# Side-chain swaps in a nanobody against an endoribonuclease L-PSP family protein

The target was an endoribonuclease L-PSP family protein from Burkholderiales, or possibly one domain of it. Its site was made of loops: the N-terminal stretch, a leucine-bearing loop and a basic loop near the C-terminus. The binder was a 119-residue nanobody, numbered sequentially along its chain.

Target sequence: MPAGHYAPAIIHDQLVYMSGTLPLGLSTHAPTPDSSFEAQLRQLLANCDAVLHAAGSATHKVISFTLYLTELGDWDAADQLLADFFGEHRPSRSVICVPRIRKGYAVQATLIAAL

Starting nanobody: EVQLLESGGGLVQPGGSLRLSCAASGRTGGILDMAWFRQAPGKERELVSEIIDGVIIIYADSVKGRFTISRDNSKNTLYLQMNSLKPEDTAVYYCNADAIIDGREEVYWGQGTLVTVSS

Backbone model:
Amino acid sequence: MPAGHYAPAIIHDQLVYMSGTLPLGLSTHAPTPDSSFEAQLRQLLANCDAVLHAAGSATHKVISFTLYLTELGDWDAADQLLADFFGEHRPSRSVICVPRIRKGYAVQATLIAAL
Amino acid sequence: EVQLLESGGGLVQPGGSLRLSCAASGRTGGILDMAWFRQAPGKERELVSEIIDGVIIIYADSVKGRFTISRDNSKNTLYLQMNSLKPEDTAVYYCNADAIIDGREEVYWGQGTLVTVSS
């Protein structure tokens, strides 16, 4: 069985390049693909925050943030949760609807941040 | 198509150990993730541990430090080493695989293997 050839994030030239991040949880209370969009996005953002801090960065240092979702009807909820997550910080942003995300999740993200 | 076959379940005393195996066969080159789930009597099936893309390993809080997931890619086999077993670990343990087959994401389950932790 093959293994994925990638890292969760790469640090280069004082920038953090985060791989596509899913709403994967480490507890029995973590959301599943059948959970609400909000629950999935909250877990996804928590995962992004954890990777940022492990790399020596923070949410206010995010330069570019791309969110993938599978239903345009979730756009307003995404706007609200992203605003809560970034607070006063306004990164470059894209929100893109795609046909499917792995494992049936409703949302995925990638980002670039400064150290 | 992927077939998953669990083995290694049985009766063990509290504090004991068991090693579960899950042999994958068929179109195993499409497998991306493999996991162990368990279902205790009267309870919902729950994630125990997962290896995602062969890279990221996650554990349920209830088993951290006691269970170790691993896989042997050359044998297409997933393992679960279960140490310091407790009565609460009694369940049917299921192997799970997430794969891309013919451009479609497919989920496969094994038949399950029973683990009973009792004096």
């Amino acid at each position: 069985m093959p293994a994925g050839h990638y890292a969760p994030a790469i640090i280069h030239d004082q920038l953090v390049y985060m791989s596509g991040t899913l709403p994967l949880g480490l507890s029995t209370h973590a959301p599943t693909p059948d959970s609400s969009f909000e629950a999935q996005l909250r877990q996804l953002l928590a995962n992004c925050d954890a990777v940022l801090h492990a790399a020596g960065s923070a949410t206010h240092k995010v330069i570019s943030f791309t969110l993938y979702l599978t239903e345009l009807g979730d756009w307003d909820a995404a706007d609200q949760l992203l605003a809560d997550f970034f607070g006063e910080h306004r990164p470059s942003r894209s929100v893109i609807c795609v046909p499917r995300i792995r494992k049936g999740y409703a949302v995925q993200a990638t980002l670039i941040a400064a150290l | 198509e992927v077939q998953l076959l669990e083995s290694g379940g049985g009766l063990v005393q509290p504090g004991g150990s068991l090693r579960l195996s899950c042999a994958a066969s068929g179109r195993t080159g499409g497998i991306l993730d493999m996991a162990w789930f368990r279902q205790a009597p009267g309870k919902e099936r729950e994630l125990v541990s997962e290896i995602i893309d062969g890279v990221i390993i996650i554990y349920a809080d209830s088993v951290k430090g006691r269970f170790t997931i691993s896989r042997d890619n050359s044998k297409n086999t997933l393992y679960l080493q279960m140490n310091s077993l407790k009565p609460e670990d009694t369940a049917v343990y299921y192997c799970n695989a997430d794969a891309i087959i013919d451009g479609r994401e497919e989920v496969y389950w094994g038949q399950g293997t029973l683990v009973t932790v009792s004096s």

All structures and binding outcomes here were computed, not measured. Each mutant was built on, and compared with, the best design so far, called the incumbent.

## L32R and I58L

The first mutant changed L32 in CDR1 and I58 in CDR2. Neither had assignable contacts, because the starting design could not be placed reliably on the target.

The pair was predicted to boost binding and became the incumbent. R32 now lay against target R102, and L58 against target L24 and L26. Leucine plausibly suited that greasy patch, although the swaps' contributions could not be separated.

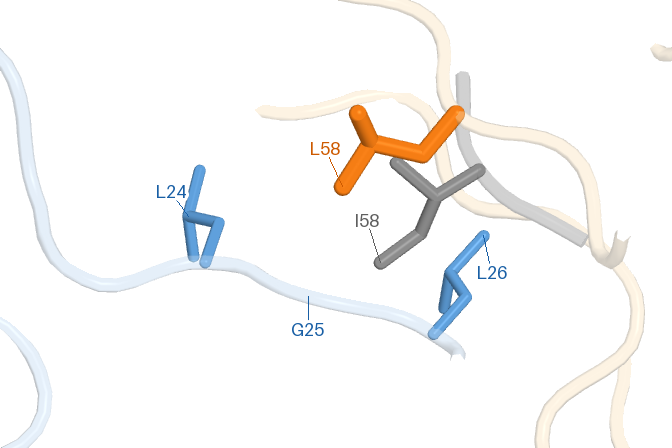
I58L beside target L24, G25 and L26, with the old side chain gray, the new one orange and target residues blue. In every panel, a dashed line is a polar contact in that particular model; the text follows the consensus of the predictions, so the two can differ.

## R32S and E50D

Binder R32 rested on target R102, while E50 in CDR2 formed a salt bridge with target K103.

The predicted effect was strongly negative, and the model no longer settled on a binding mode. Serine offered little packing surface, and aspartate, though still acidic, may have been too short to reach the lysine.

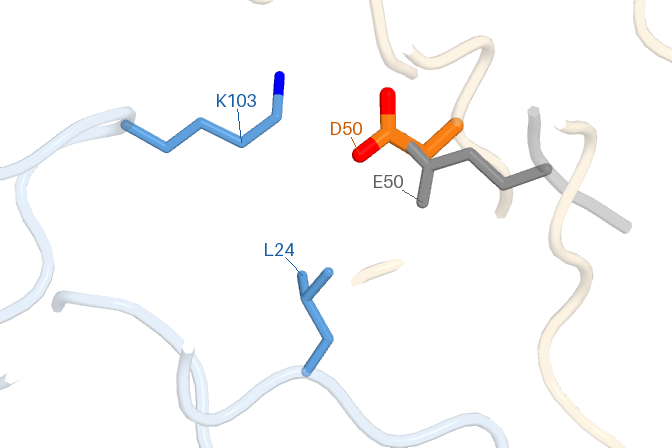
E50D with target L24 and K103.

## E50Y and D53V

This mutant replaced E50, the partner of target K103, and D53 in CDR2. D53 hydrogen-bonded backbone to backbone with target G4, and both packed against and hydrogen-bonded to target Y6.

Together the swaps were predicted to diminish binding sharply, leaving the placement uncertain. Both removed acids near a basic loop, a likely cost.

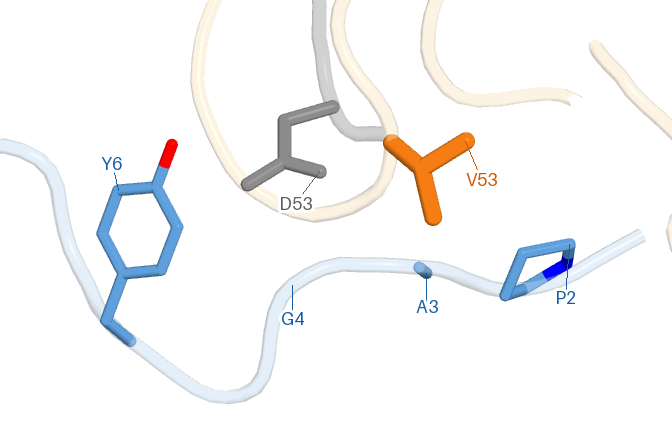
D53V laid onto the incumbent's pose, with target P2, A3, G4 and Y6.

## M34R and E105D

Binder M34 in CDR1 lay against target M1. E105 in CDR3 packed and paired its charge with target R102, and hydrogen-bonded to the backbone of target K103.

The predicted effect was negative, and no dependable pose emerged. Arginine may have been a poor neighbor for methionine, or the shorter acid may have fallen short of the basic loop.

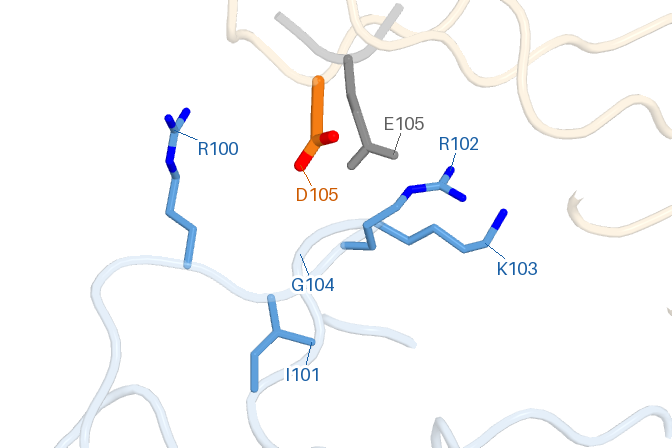
E105D with target R100 through G104.

## I52W and D53K

These adjacent CDR2 swaps replaced I52, which touched target L24, and D53, which engaged target G4 and Y6.

The mutant was predicted to diminish binding greatly and had no clear docking position. Tryptophan may have crowded the leucine, while lysine brought positive charge near target R102 and K103.

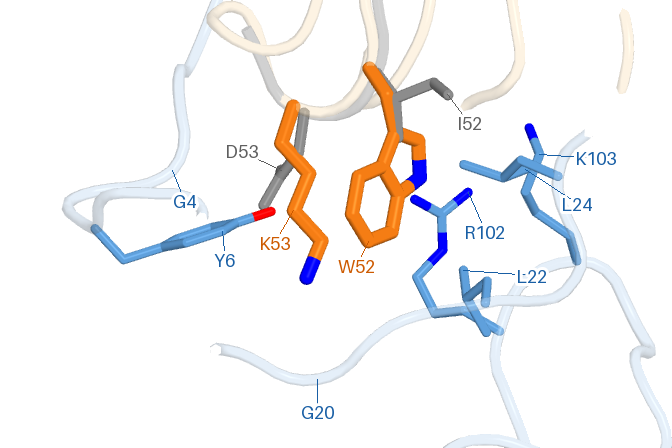
I52W and D53K laid onto the incumbent's pose, with target residues including G4, Y6, L24, R102 and K103.

## D53T and L58A

Binder D53 held target G4 and Y6, and L58 covered target L24 and L26.

A large negative effect was predicted, with no trustworthy pose. Threonine could still hydrogen-bond but lacked the charge, and alanine probably left the leucine patch uncovered.

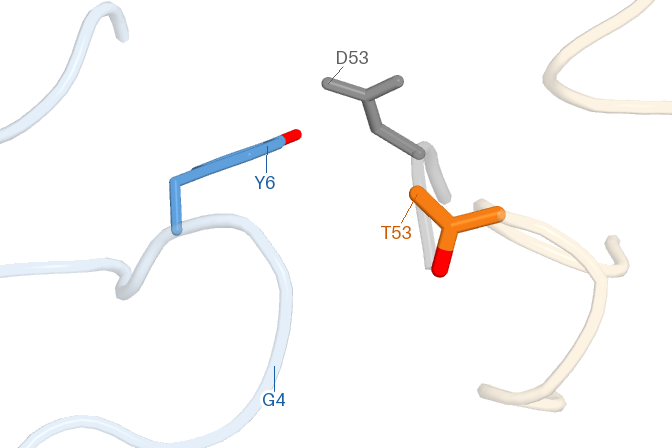
D53T with target G4 and Y6.

## T28I and D53V

T28 in CDR1 only grazed target M1 and P2, whereas D53 was closely engaged with target G4 and Y6.

These swaps were predicted to diminish binding severely, and the complex was unresolved. D53V, having appeared in another such mutant, was the likelier culprit, though it was never tested alone.

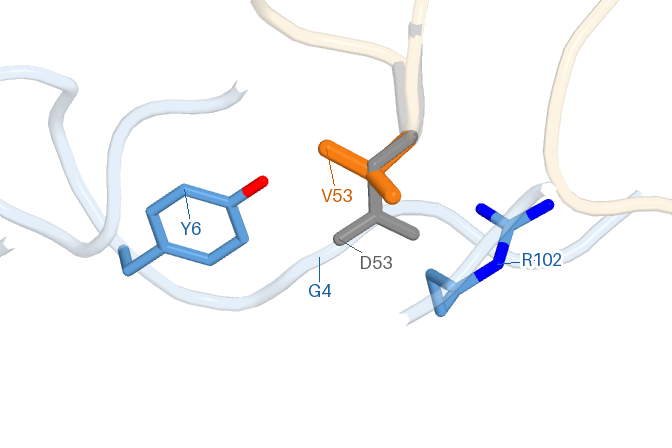
D53V laid onto the incumbent's pose, with target G4, Y6 and R102.

## I52L and I56V

Both CDR2 swaps were conservative. Binder I52 sat against target L24, and I56 brushed target P8.

The predicted effect was negative, although the nanobody stayed docked. L52 reached target L22 as well as L24, and V56 packed against target P8. These apparently fuller contacts did not explain the decline.

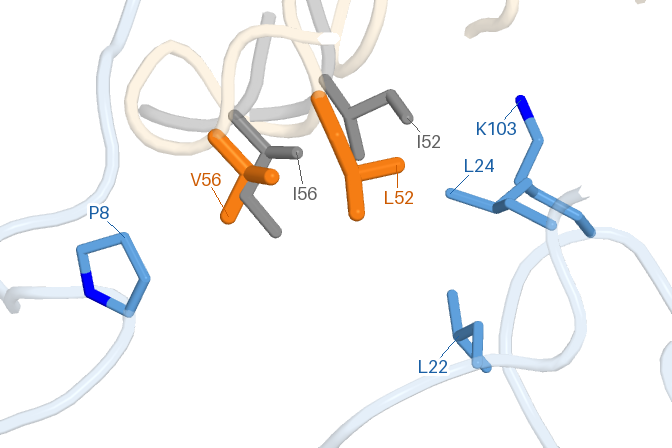
I52L and I56V with target P8, L22, L24 and K103.

## D33S and L58A

D33 in CDR1 formed salt bridges with target R102 and K103, while binder L58 met target L24 and L26.

For this pair the predicted effect was heavily negative, and the pose became indeterminate. Giving up both charge pairing and hydrophobic cover probably weakened separate parts of the interface.

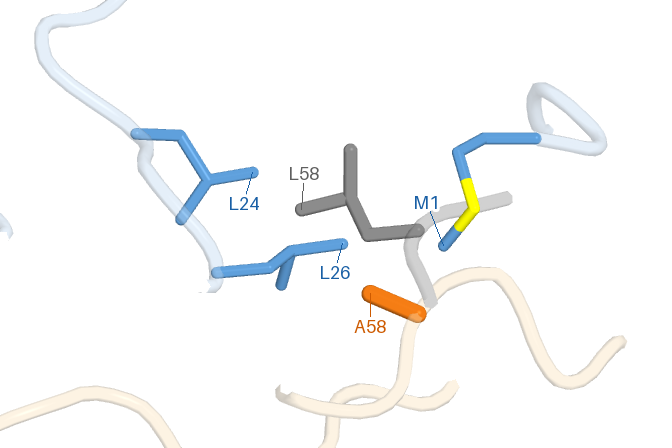
L58A with target M1, L24 and L26.

## M34Y and L58G

Binder M34 contacted target M1, and L58 lay across target L24 and L26.

The swaps were predicted to diminish binding substantially, with no convincing placement. Glycine left nothing to cover the leucines, consistent with the alanine mutants, though the bulky tyrosine may also have contributed.

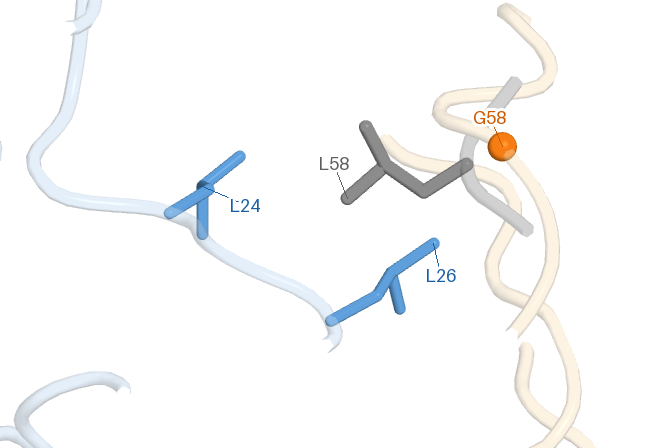
L58G with target L24 and L26.

## G29L and Y59F

G29 in CDR1 made glancing contact with target P2, as Y59 in CDR2 did with target L26.

Predicted binding was essentially unchanged, so the incumbent stayed. L29 and F59 skimmed the same residues as before, suggesting that neither the added bulk nor the lost hydroxyl mattered much at these edges.

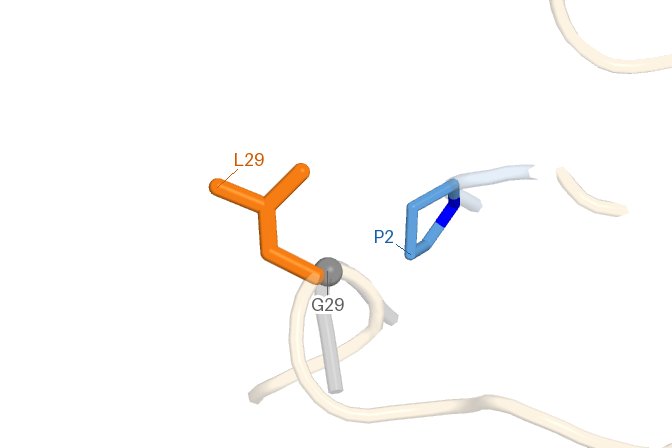
G29L with target P2.

## V55G and I56L

V55 in CDR2 nestled against target G4, Y6, A7 and P8. Its neighbor I56 lightly touched that proline.

The predicted effect was strongly negative, and no stable binding mode was found. Glycine probably removed a broad packing surface and loosened the loop, though I56L could have shared the blame.

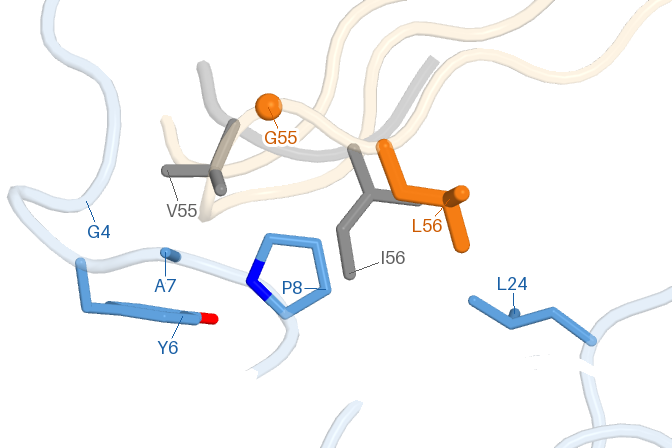
V55G and I56L with target G4, Y6, A7, P8 and L24.

## G29L and Y59R

Binder G29 and Y59 lay at the fringes of target P2 and L26, respectively.

This combination was predicted to diminish binding drastically, and its position on the target was unclear. Because G29L had been tolerated alongside Y59F, the comparison pointed to arginine at 59. A charge beside the leucine patch, or the loss of a ring supporting CDR2, could explain it.

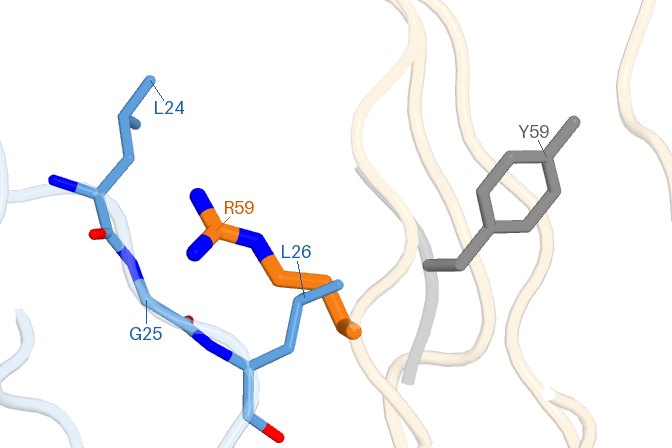
Y59R laid onto the incumbent's pose, with target L24, G25 and L26.

## R32E and E105M

Binder R32 and E105 both packed against target R102. E105 also formed a salt bridge with it and hydrogen-bonded to the backbone of target K103.

The outcome was a large negative predicted effect, without a reliable pose. Methionine could not reproduce those polar bonds, and a new acid at 32 apparently did not compensate.

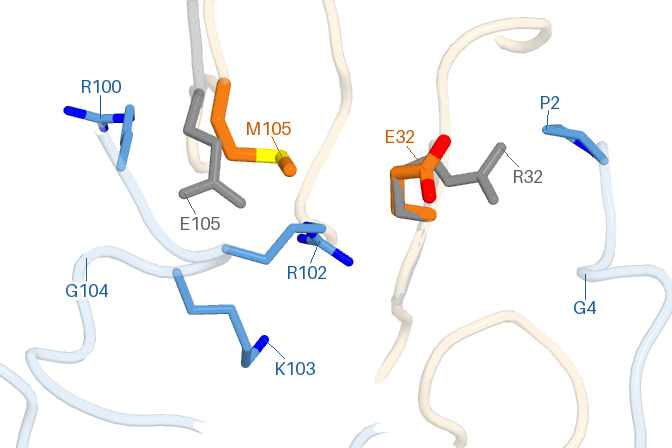
E105M and R32E laid onto the incumbent's pose, with target residues including R100, R102 and K103.

## I52V and D53E

This mutant shortened binder I52, which touched target L24, and lengthened D53, which engaged target G4 and Y6.

It was predicted to boost binding and became the incumbent. V52 still met target L24. E53 kept the backbone bond to target G4 and the packing on Y6, but exchanged the Y6 hydrogen bond for a salt bridge with target R102. Glutamate's longer reach may have helped, as may valine's smaller size.

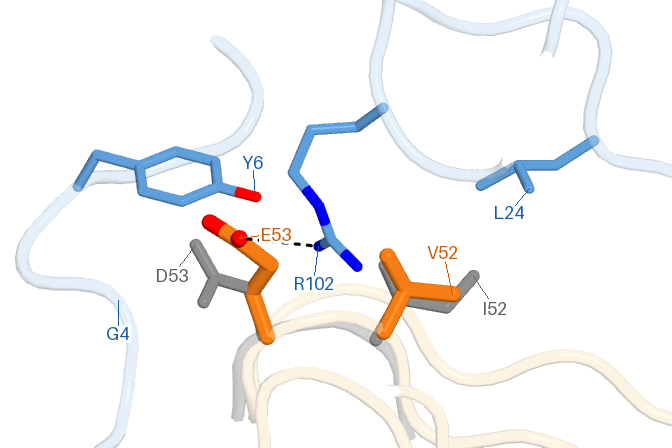
D53E and I52V with target G4, Y6, L24 and R102.

## V55F and I56V

In the new incumbent, binder V55 rested against target G4, Y6 and P8, and I56 now packed against target P8.

The swaps were predicted to diminish binding. F55 kept target Y6 and P8 but lost G4, and V56 shifted to target L24. Binder R71 lost its hydrogen bond to the target P2 backbone, binder N73 gained bonds to the target M1 backbone, and binder R32 came close to the like charge of target R102. The larger ring may have displaced the target's N-terminal stretch, although I56V had also featured in an earlier decline.

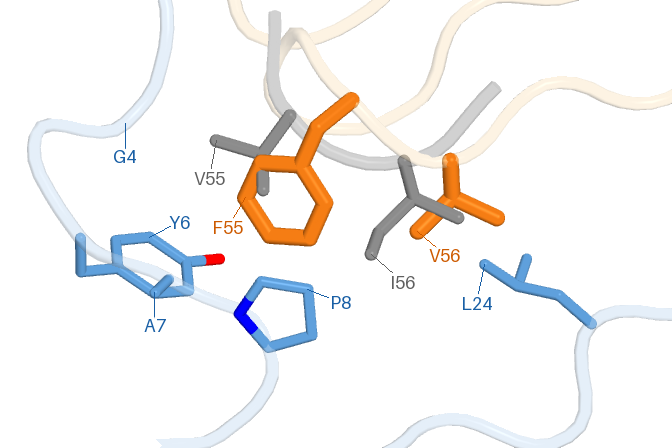
V55F and I56V with target G4, Y6, A7, P8 and L24.

## D98Q and R104E

In CDR3, D98 formed salt bridges with target R102 and K103, while R104 had no consistent partner.

The predicted effect was positive, and this mutant became the incumbent. Q98 hydrogen-bonded to and packed against target K103, and E104 formed a salt bridge with target R100. Binder I100 also gained contact with target R102, and the backbone of binder G103 bonded to target R100. Moving the acid probably let CDR3 engage more of the basic loop, but neither swap was isolated.

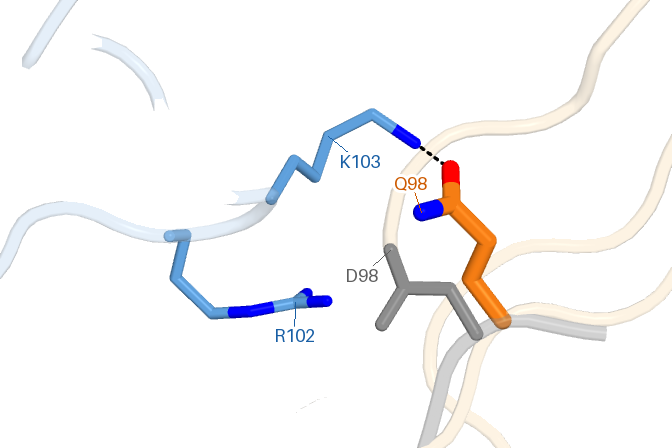
D98Q with target R102 and K103.

## L58F and Y59D

Binder L58 lay on target L24 and L26, with Y59 just touching the latter.

The pair was predicted to diminish binding steeply, and the docking became uncertain. Phenylalanine may have been too bulky, while aspartate, like arginine earlier, replaced the ring at 59 with a charge.

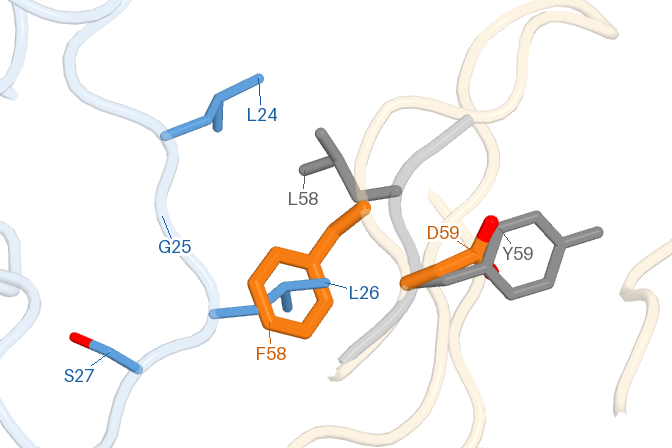
L58F and Y59D laid onto the incumbent's pose, with target L24 through S27.

## The resulting design and the target's preferences

The best design carried L32R, I52V, D53E, I58L, D98Q and R104E. It was predicted to boost binding greatly over the start, with moderate confidence in the modelled interface.

Final nanobody: EVQLLESGGGLVQPGGSLRLSCAASGRTGGIRDMAWFRQAPGKERELVSEIVEGVIILYADSVKGRFTISRDNSKNTLYLQMNSLKPEDTAVYYCNAQAIIDGEEEVYWGQGTLVTVSS

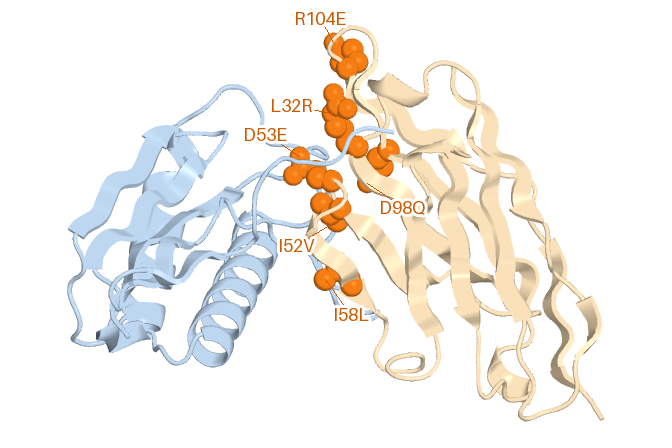
The final complex, with the target pale blue, the binder pale orange and side chains that differ from the start as orange spheres.

The predictions favored acids facing the target's basic loop: binder D33 for R102 and K103, E50 for K103, E104 for R100 and E105 for R102. Neutral Q98 served beside target K103, while binder R32 and I100 packed against target R102.

At the target's N-terminal stretch, they favored an acid at binder position 53, flanked by aliphatic residues. In the final model E53 bonded to target G4 and Y6 and no longer bridged to R102, so that salt bridge looked unreliable. Binder V55 and I56 covered target P8, binder I31 and M34 met target M1, and framework R71 and N76 held the backbone of target P2 and M1.

The target's L24 and L26 were best matched by modest hydrophobic side chains, namely binder V52, L58 and framework L47, with an aromatic ring kept at 59.

Since swaps came in pairs, most individual preferences remained inferences. The predictions disfavored shortening or neutralizing the acids at 50 and 105, removing those at 33 and 53, stripping the side chains at 55 or 58, placing large rings at 52, 55 or 58, and putting a charge at 59.